# Substitutions in a minibinder against regulatory protein zeste

The target is regulatory protein zeste from Obtectomera.

Target sequence: MRTSHPQYTIMVEFMEKHGDLSKPSGGPRGRHYVQLKWKELSDMLNSDGTGDSRTEEKWRKVWSDFKNNVKRKWAKINRSAHGTGGGPALQLTLTDLETRVMNIIGVQAATGMPIQEAGFIQV

Starting binder sequence: NLIRALRLLRELPIQIARAIRRHARAFRRIVRRREEFFREEYGEEAGSEEERRLIRQDIRDAAELNLRALRRHIEYLREETARKVREALAQ

This is the structural model for those sequences.
């Protein structure tokens, strides 16, 4: 199965509008809302013929894996930036979508600050 | 191979029409689910004007996202057709 770049773009735009749907939500009403949004996102992703159709559960995993991959890449970039100077000028950089993912999840994972206290969360 | 290239170009509008129908169906399902959510959470007599505004905004947001997705899908179909046409003409 393959997820296309347009499908990743749909995911990123959806999460930018609605927040990271994989984060814990408050109470049963919040969980019901998040469940509804995952159904909507899955319908949009499955309408896109550029990549494979998947179940909602698999789309949740695709998003989780994508987030984790971007976080690992960002951590690698940070370690390279804090190493000793004098290396080659070529550095690993985030793509546009990867940068947008980091904005969605905030810098909390990298700094240890709670997202709500840092003010990065938008609904 | 010119004949193959022309066949690919003829098929493109058909693929675009199919993409439009798929995205329209997805949008109608999204709207229906959102309306059902409103009825379940607030009841028929309980919805406030603030709640109705939030639902209208959510539907507008879904429309915008769906249209962006459709535009990208159409762009993909155009780009893939162009690539295949170049390959056919190179043979």
């Amino acid at each position: 199965m393959r997820t296309s770049h347009p499908q990743y773009t749909i995911m990123v735009e959806f999460m930018e509008k609605h927040g990271d749907l994989s984060k814990p939500s408050g109470g049963p009403r919040g969980r019901h809302y998040v469940q509804l949004k995952w159904k909507e996102l899955s319908d949009m992703l499955n309408s896109d013929g550029t990549g494979d159709s998947r179940t909602e559960e698999k789309w949740r995993k695709v998003w989780s894996d994508f987030k984790n991959n971007v976080k690992r890449k960002w951590a690698k970039i940070n370690r390279s930036a804090h190493g000793t100077g004098g290396g080659p000028a070529l550095q690993l950089t985030l793509t546009d979508l990867e940068t947008r993912v980091m904005n969605i999840i905030g810098v909390q994972a990298a700094t240890g600050m709670p997202i709500q206290e840092a003010g990065f969360i938008q609904v | 191979n010119l004949i193959r290239a022309l066949r690919l170009l003829r098929e493109l509008p058909i693929q675009i029409a199919r993409a439009i129908r798929r995205h329209a169906r997805a949008f109608r399902r999204i709207v229906r689910r959102r309306e059902e959510f409103f009825r379940e959470e607030y009841g028929e007599e309980a919805g406030s004007e603030e709640e109705r505004r939030l639902i209208r905004q959510d539907i507008r947001d879904a429309a915008e996202l769906n249209l962006r997705a459709l535009r990208r899908h159409i762009e993909y179909l155009r780009e893939e057709t162009a690539r295949k046409v170049r390959e056919a003409l190179a043979q």

All structures and outcomes described here are computed predictions, and none has been checked by a binding measurement.

## H73S

The first candidate carries H73S in the binder's second helix, and predicted affinity is essentially unchanged. The histidine rests against target D48 and hydrogen-bonds to the backbone of G49, whereas the short serine only grazes this loop. Binder R22 also loses its hydrogen bond to the backbone of target N46. Neither bond appears essential here. The starting design remains the reference, the best design so far, on which the next candidate is built.

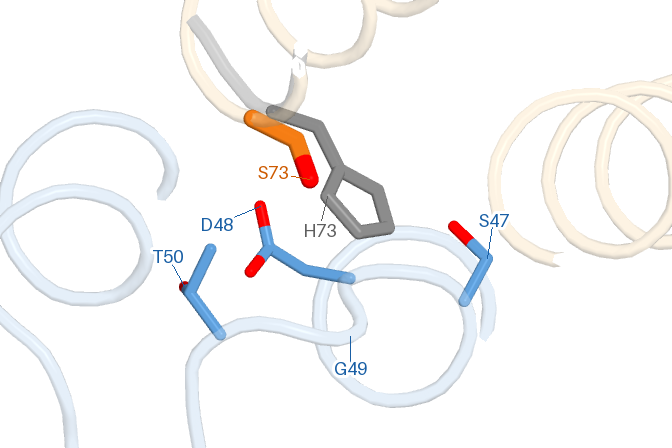
H73S beside target S47, D48, G49 and T50, with the old side chain in gray, the new one in orange and target residues in blue. In every panel, a dashed line is a polar contact in that particular model; the description keeps to bonds found in a majority of the models.

## I3R and E51Q

This candidate combines I3R in the first helix with E51Q in the second, and it is favored by the calculation. Neither position makes a persistent contact with the target before or after, and the only interface change is that binder R34 stops leaning on target Y33. The contacts do not explain the gain, nor can it be assigned to either substitution alone. Both pass into the new reference.

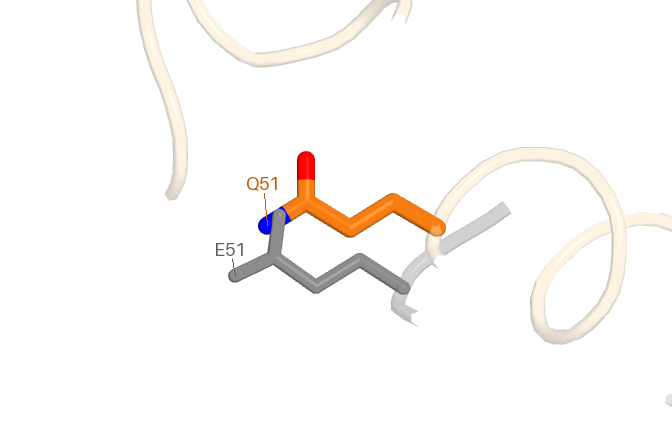
E51Q on the binder, with no target residue near enough to be drawn.

## F37L and H73Q

With F37L in the first helix and H73Q in the second, the modelled interface deteriorates. The phenylalanine spans target H32, Y33 and L36, while leucine here reaches only H32. Glutamine stays against target D48 but gives up G49 and T50. Since serine is tolerated at binder position 73, the missing aromatic ring at 37 is the likelier cause, although this pair cannot establish it. Neither substitution is kept.

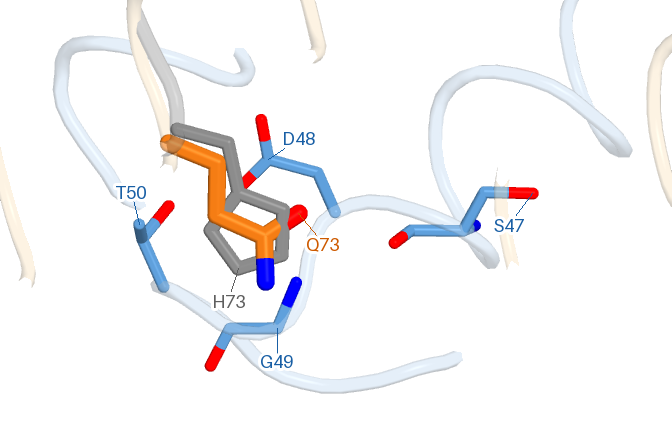
H73Q next to target S47, D48, G49 and T50.

## D58Q

D58Q removes a charge from the second helix, and predicted affinity decreases. The aspartate forms a salt bridge with target K37 while lying near the like-charged target E40. Glutamine has neither interaction and merely brushes target G119. The attraction to the lysine seems to be worth more than relief from the neighboring acid, and the reference keeps D58.

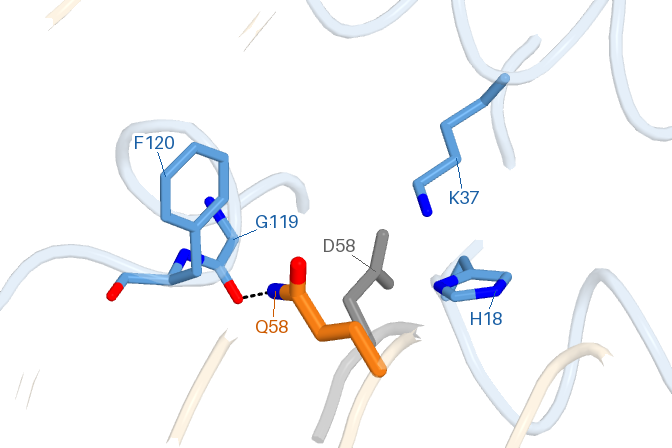
D58Q with target H18, K37, G119 and F120.

## F37Y

F37Y adds a hydroxyl to the binder's ring, and the calculation shows no clear preference. Tyrosine lies across target H32, Y33 and L36 just as phenylalanine does. This suggests that the flat ring supplies the useful packing, with room for a hydroxyl but no evident reward for it. The reference retains F37.

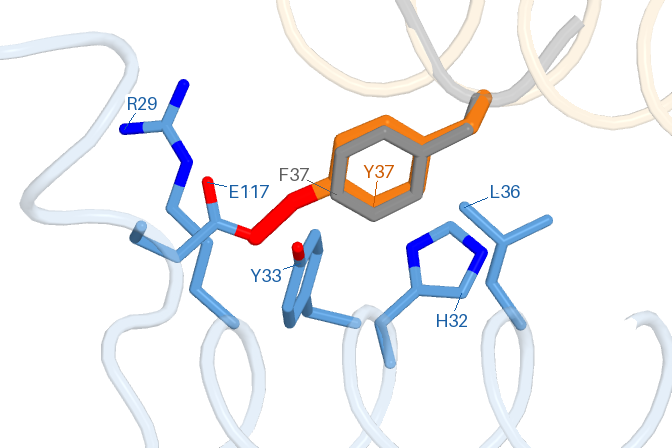
F37Y among target R29, H32, Y33, L36 and E117.

## E40M and Y76M

Two methionines enter the binder, E40M in the first helix and Y76M in the second, and predicted affinity decreases sharply. Locally, little changes: position 40 still skims target H32, and position 76 still sits on target T50.

Further away, binder R22 and H23 lose interactions with target S47, binder H73 leaves target D48, and binder R34 gains contact with the target's own E40. The binder may be seated differently against the end of the target helix and the following loop, but either substitution could be responsible. Both are discarded.

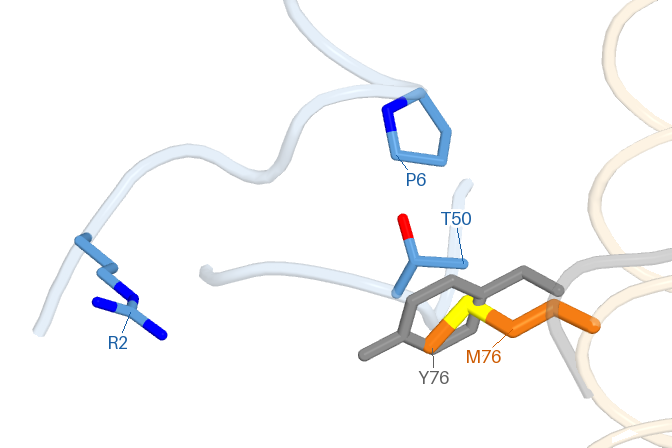
Y76M near target R2, P6 and T50.

## R34I

R34I places a branched hydrophobic residue in the first helix, and the modelled interface improves. The arginine holds its positive charge close to target K37. Isoleucine removes that pairing and packs against target E40, whose side chain offers nonpolar carbons beneath its charged tip.

Along the same binder helix, I30 gains contact with target D43 and H23 forms a hydrogen bond with target S47. Less repulsion and closer packing are a plausible explanation. R34I joins I3R and E51Q in the reference.

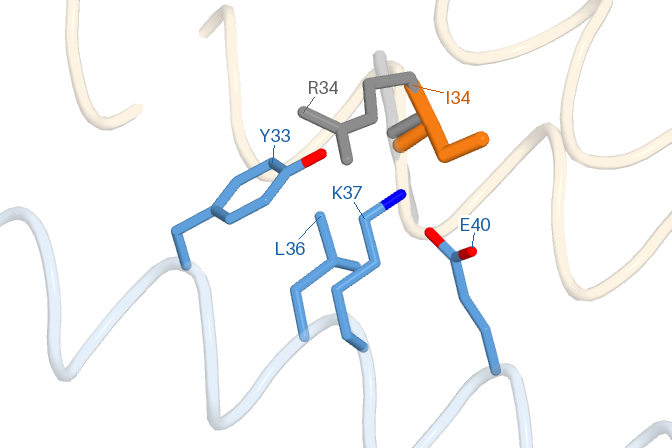
R34I facing target Y33, L36, K37 and E40.

## I30K

One helical turn away, I30K is strongly disfavored by the calculation. The isoleucine nestles against target E40, D43 and M44. Lysine keeps E40 and M44 but forms no salt bridge with either acid, and binder H23 loses its hydrogen bond to target S47.

The nearby acids make a positive charge look attractive on paper. Probably, though, this is a packing site, where lysine pays for shedding water without finding a well-placed partner. I30 stays.

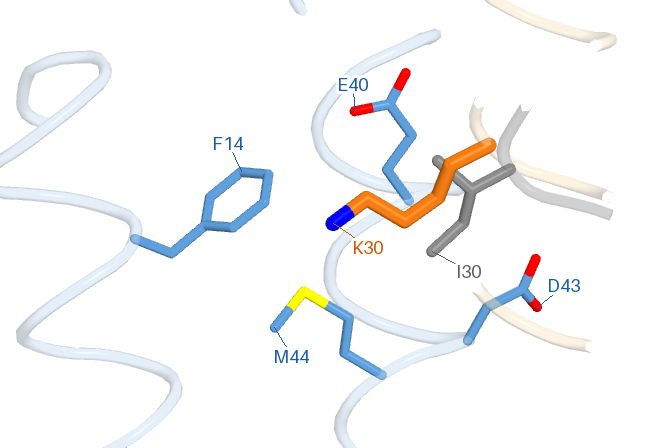
I30K with target F14, E40, D43 and M44.

## R72N

R72N in the second helix leaves predicted affinity about where it is. Arginine lies along target T9 and makes a salt bridge with target E13, while the shorter asparagine scarcely reaches those residues or target P6. In contrast to the bridge made by binder D58, this one appears dispensable, so seeing an ion pair in a model says little about its value. The reference is unchanged.

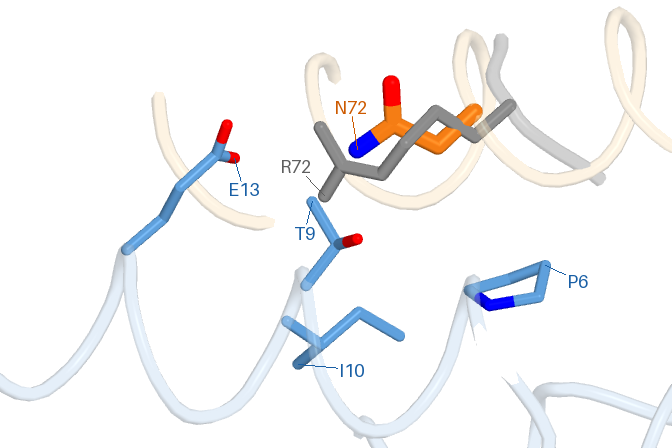
R72N opposite target P6, T9, I10 and E13.

## I34L

I34L exchanges the recently introduced isoleucine for its isomer, and the modelled interface holds level. Leucine makes the same contact with target E40. Binder R33 picks up target L36, while the hydrogen bond from binder H23 to target S47 and the salt bridge from binder E64 to target K17 disappear. The exact branching at position 34 seems to matter little, and I34 remains in the reference.

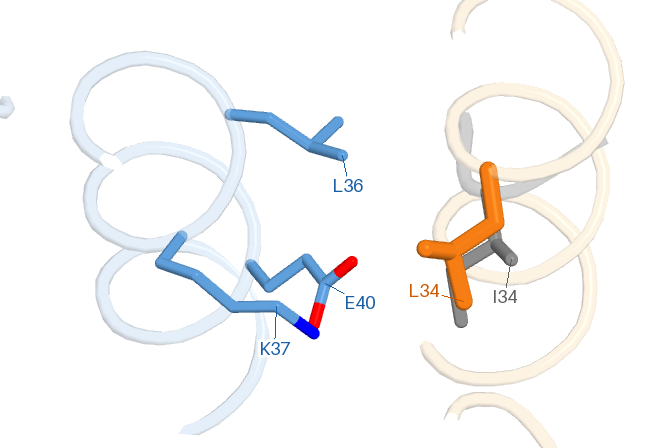
I34L beside target L36, K37 and E40.

## R22Y

The calculation disfavors R22Y, a substitution in the first helix. Arginine hydrogen-bonds to the backbone of target N46 and S47, at the end of a helix where exposed carbonyls generally welcome a positive donor. Tyrosine still touches S47 but makes neither bond, and binder H73 loses contact with target T50. The likely cost is the loss of this helix-capping interaction, so R22 is retained.

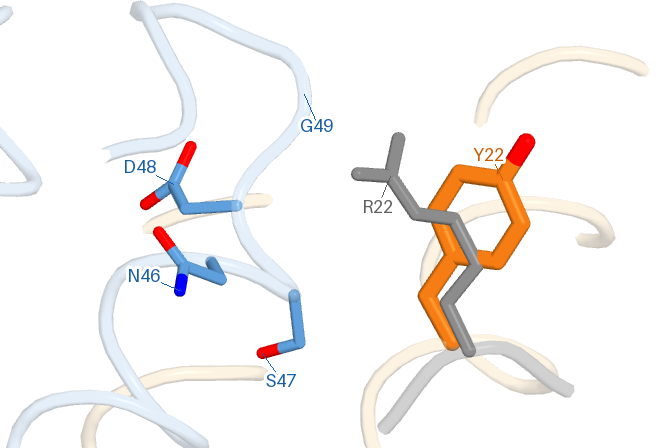
R22Y alongside target N46, S47, D48 and G49.

## L65S and Y76D

When L65S and Y76D are made together in the second helix, the modelled interface deteriorates markedly. Leucine fits among target E13, F14, K17 and M44, of which serine reaches only M44. Aspartate preserves the tyrosine's contact with target T50. On the other binder helix, R22 and H23 lose hydrogen bonds to target S47, and I30 parts from target M44.

Underfilling the leucine's site is a reasonable explanation, but Y76D also removes a ring and adds a charge, and the effects cannot be separated. The candidate is set aside.

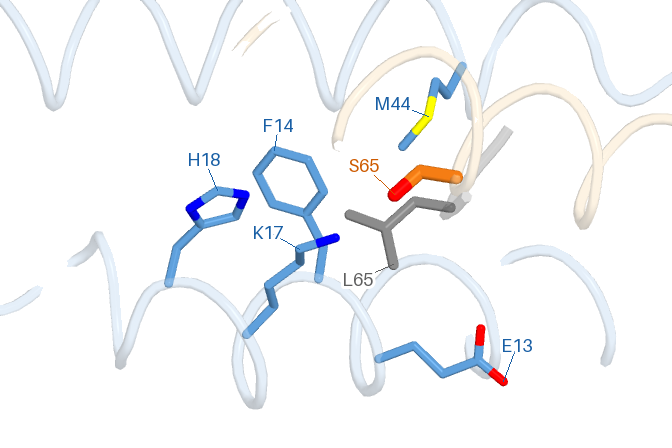
L65S surrounded by target E13, F14, K17, H18 and M44.

## I30M

I30M makes no appreciable difference to predicted affinity. Methionine keeps target E40 and M44 and lets go of D43. Binder N66 gains contact with target M44, while binder H23 loses its packing against target S47.

Methionine touches the same target residues as the lysine tried earlier, with a very different result. That points to lysine's charge as the problem, more than the lost D43 contact. The reference keeps isoleucine.

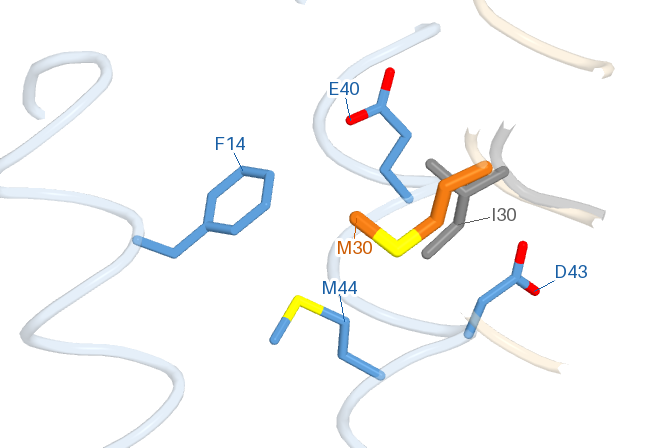
I30M against target F14, E40, D43 and M44.

## F37I

With F37I alone, predicted affinity decreases steeply. Isoleucine contacts target L36 and K39, abandoning the rings of target H32 and Y33. Binder D58 also loses a hydrogen bond to target Y33, and binder H23 comes away from target S47. A compact, branched side chain apparently cannot cover the surface that phenylalanine or tyrosine does, so hydrophobicity alone seems insufficient here. F37 is kept.

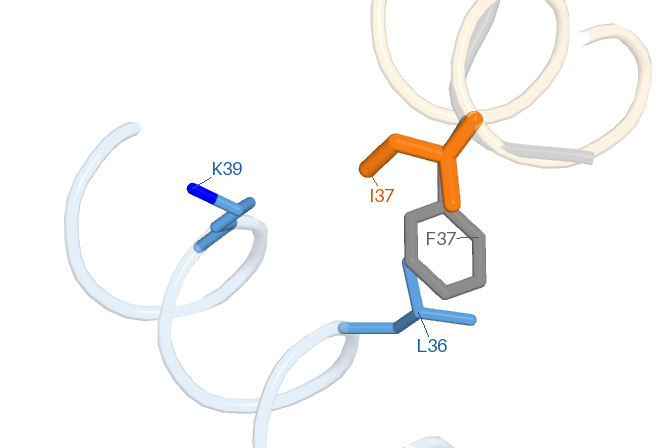
F37I with target L36 and K39, the old binder superimposed on the new pose.

## R22P and I30L

The first-helix pair R22P and I30L is heavily disfavored by the calculation. Proline touches target S47 but cannot donate the arginine's hydrogen bonds to the target backbone, and the adjacent binder H23 loses its hold on S47. Leucine retains target E40 and M44, as the tolerated methionine does.

Proline, which also tends to distort helices, is the stronger suspect, although I30L is not tested alone. Neither is carried forward.

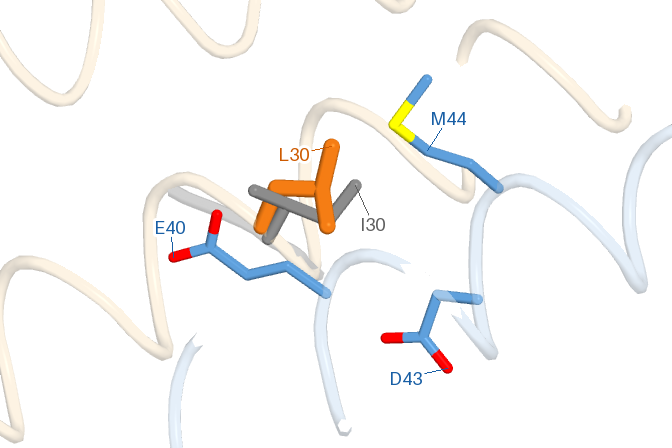
I30L next to target E40, D43 and M44.

## F37L and L65Q

F37L and L65Q alter both binder helices, and the modelled interface deteriorates substantially. Leucine at 37 contacts target H32 and L36 but misses Y33. Glutamine at 65 keeps target F14 and M44 and hydrogen-bonds to the backbone of target I10, yet loses E13 and K17. The links from binder D58 to target Y33 and from binder E64 to target K17 also vanish.

The new hydrogen bond evidently does not offset these losses, though each substitution's share is unknown. The reference stands.

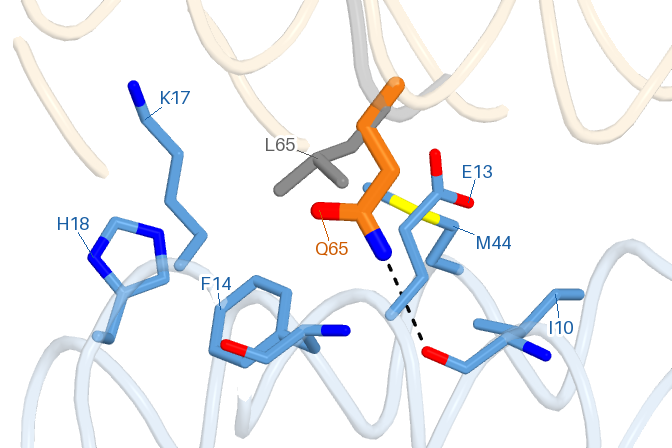
L65Q among target I10, E13, F14, K17, H18 and M44.

## The resulting design

The best design overall carries I3R, R34I and E51Q. The calculation favors it over the start by a large margin and predicts its interface with confidence.

Final binder sequence: NLRRALRLLRELPIQIARAIRRHARAFRRIVRRIEEFFREEYGEEAGSEEQRRLIRQDIRDAAELNLRALRRHIEYLREETARKVREALAQ

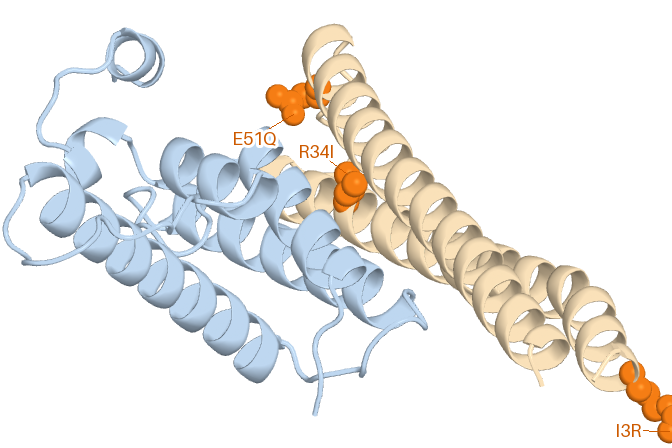
The whole final complex, with the target in pale blue, the binder in pale orange and side chains that differ from the start as orange spheres.

## What this target wants from a binder

The predictions favor uncharged packing residues along the binder's first helix. Position 37 does best with an aromatic ring, phenylalanine or tyrosine, across target H32, Y33 and L36. Position 30 accepts isoleucine or methionine against target E40 and M44, and position 34 accepts isoleucine or leucine against target E40. On the second helix, L65 against target F14 and M44 and Y76 against target T50 look worth preserving, although that evidence comes only from paired substitutions.

Among polar contacts, the predictions favor binder R22 bonding to the backbone of target N46 and S47, and binder D58 pairing with target K37. Binder positions 72 and 73 tolerate smaller polar residues. The salt bridges from binder R29 and R33 to target D43, and from binder D61 to target K17, are present in both the starting and final models but remain untested. I3R and E51Q are favored together for reasons the contacts do not reveal.

The calculation argues against lysine at binder position 30, arginine at 34, an aliphatic replacement for the ring at 37, and giving up either the hydrogen-bonding arginine at 22 or the negative charge at 58.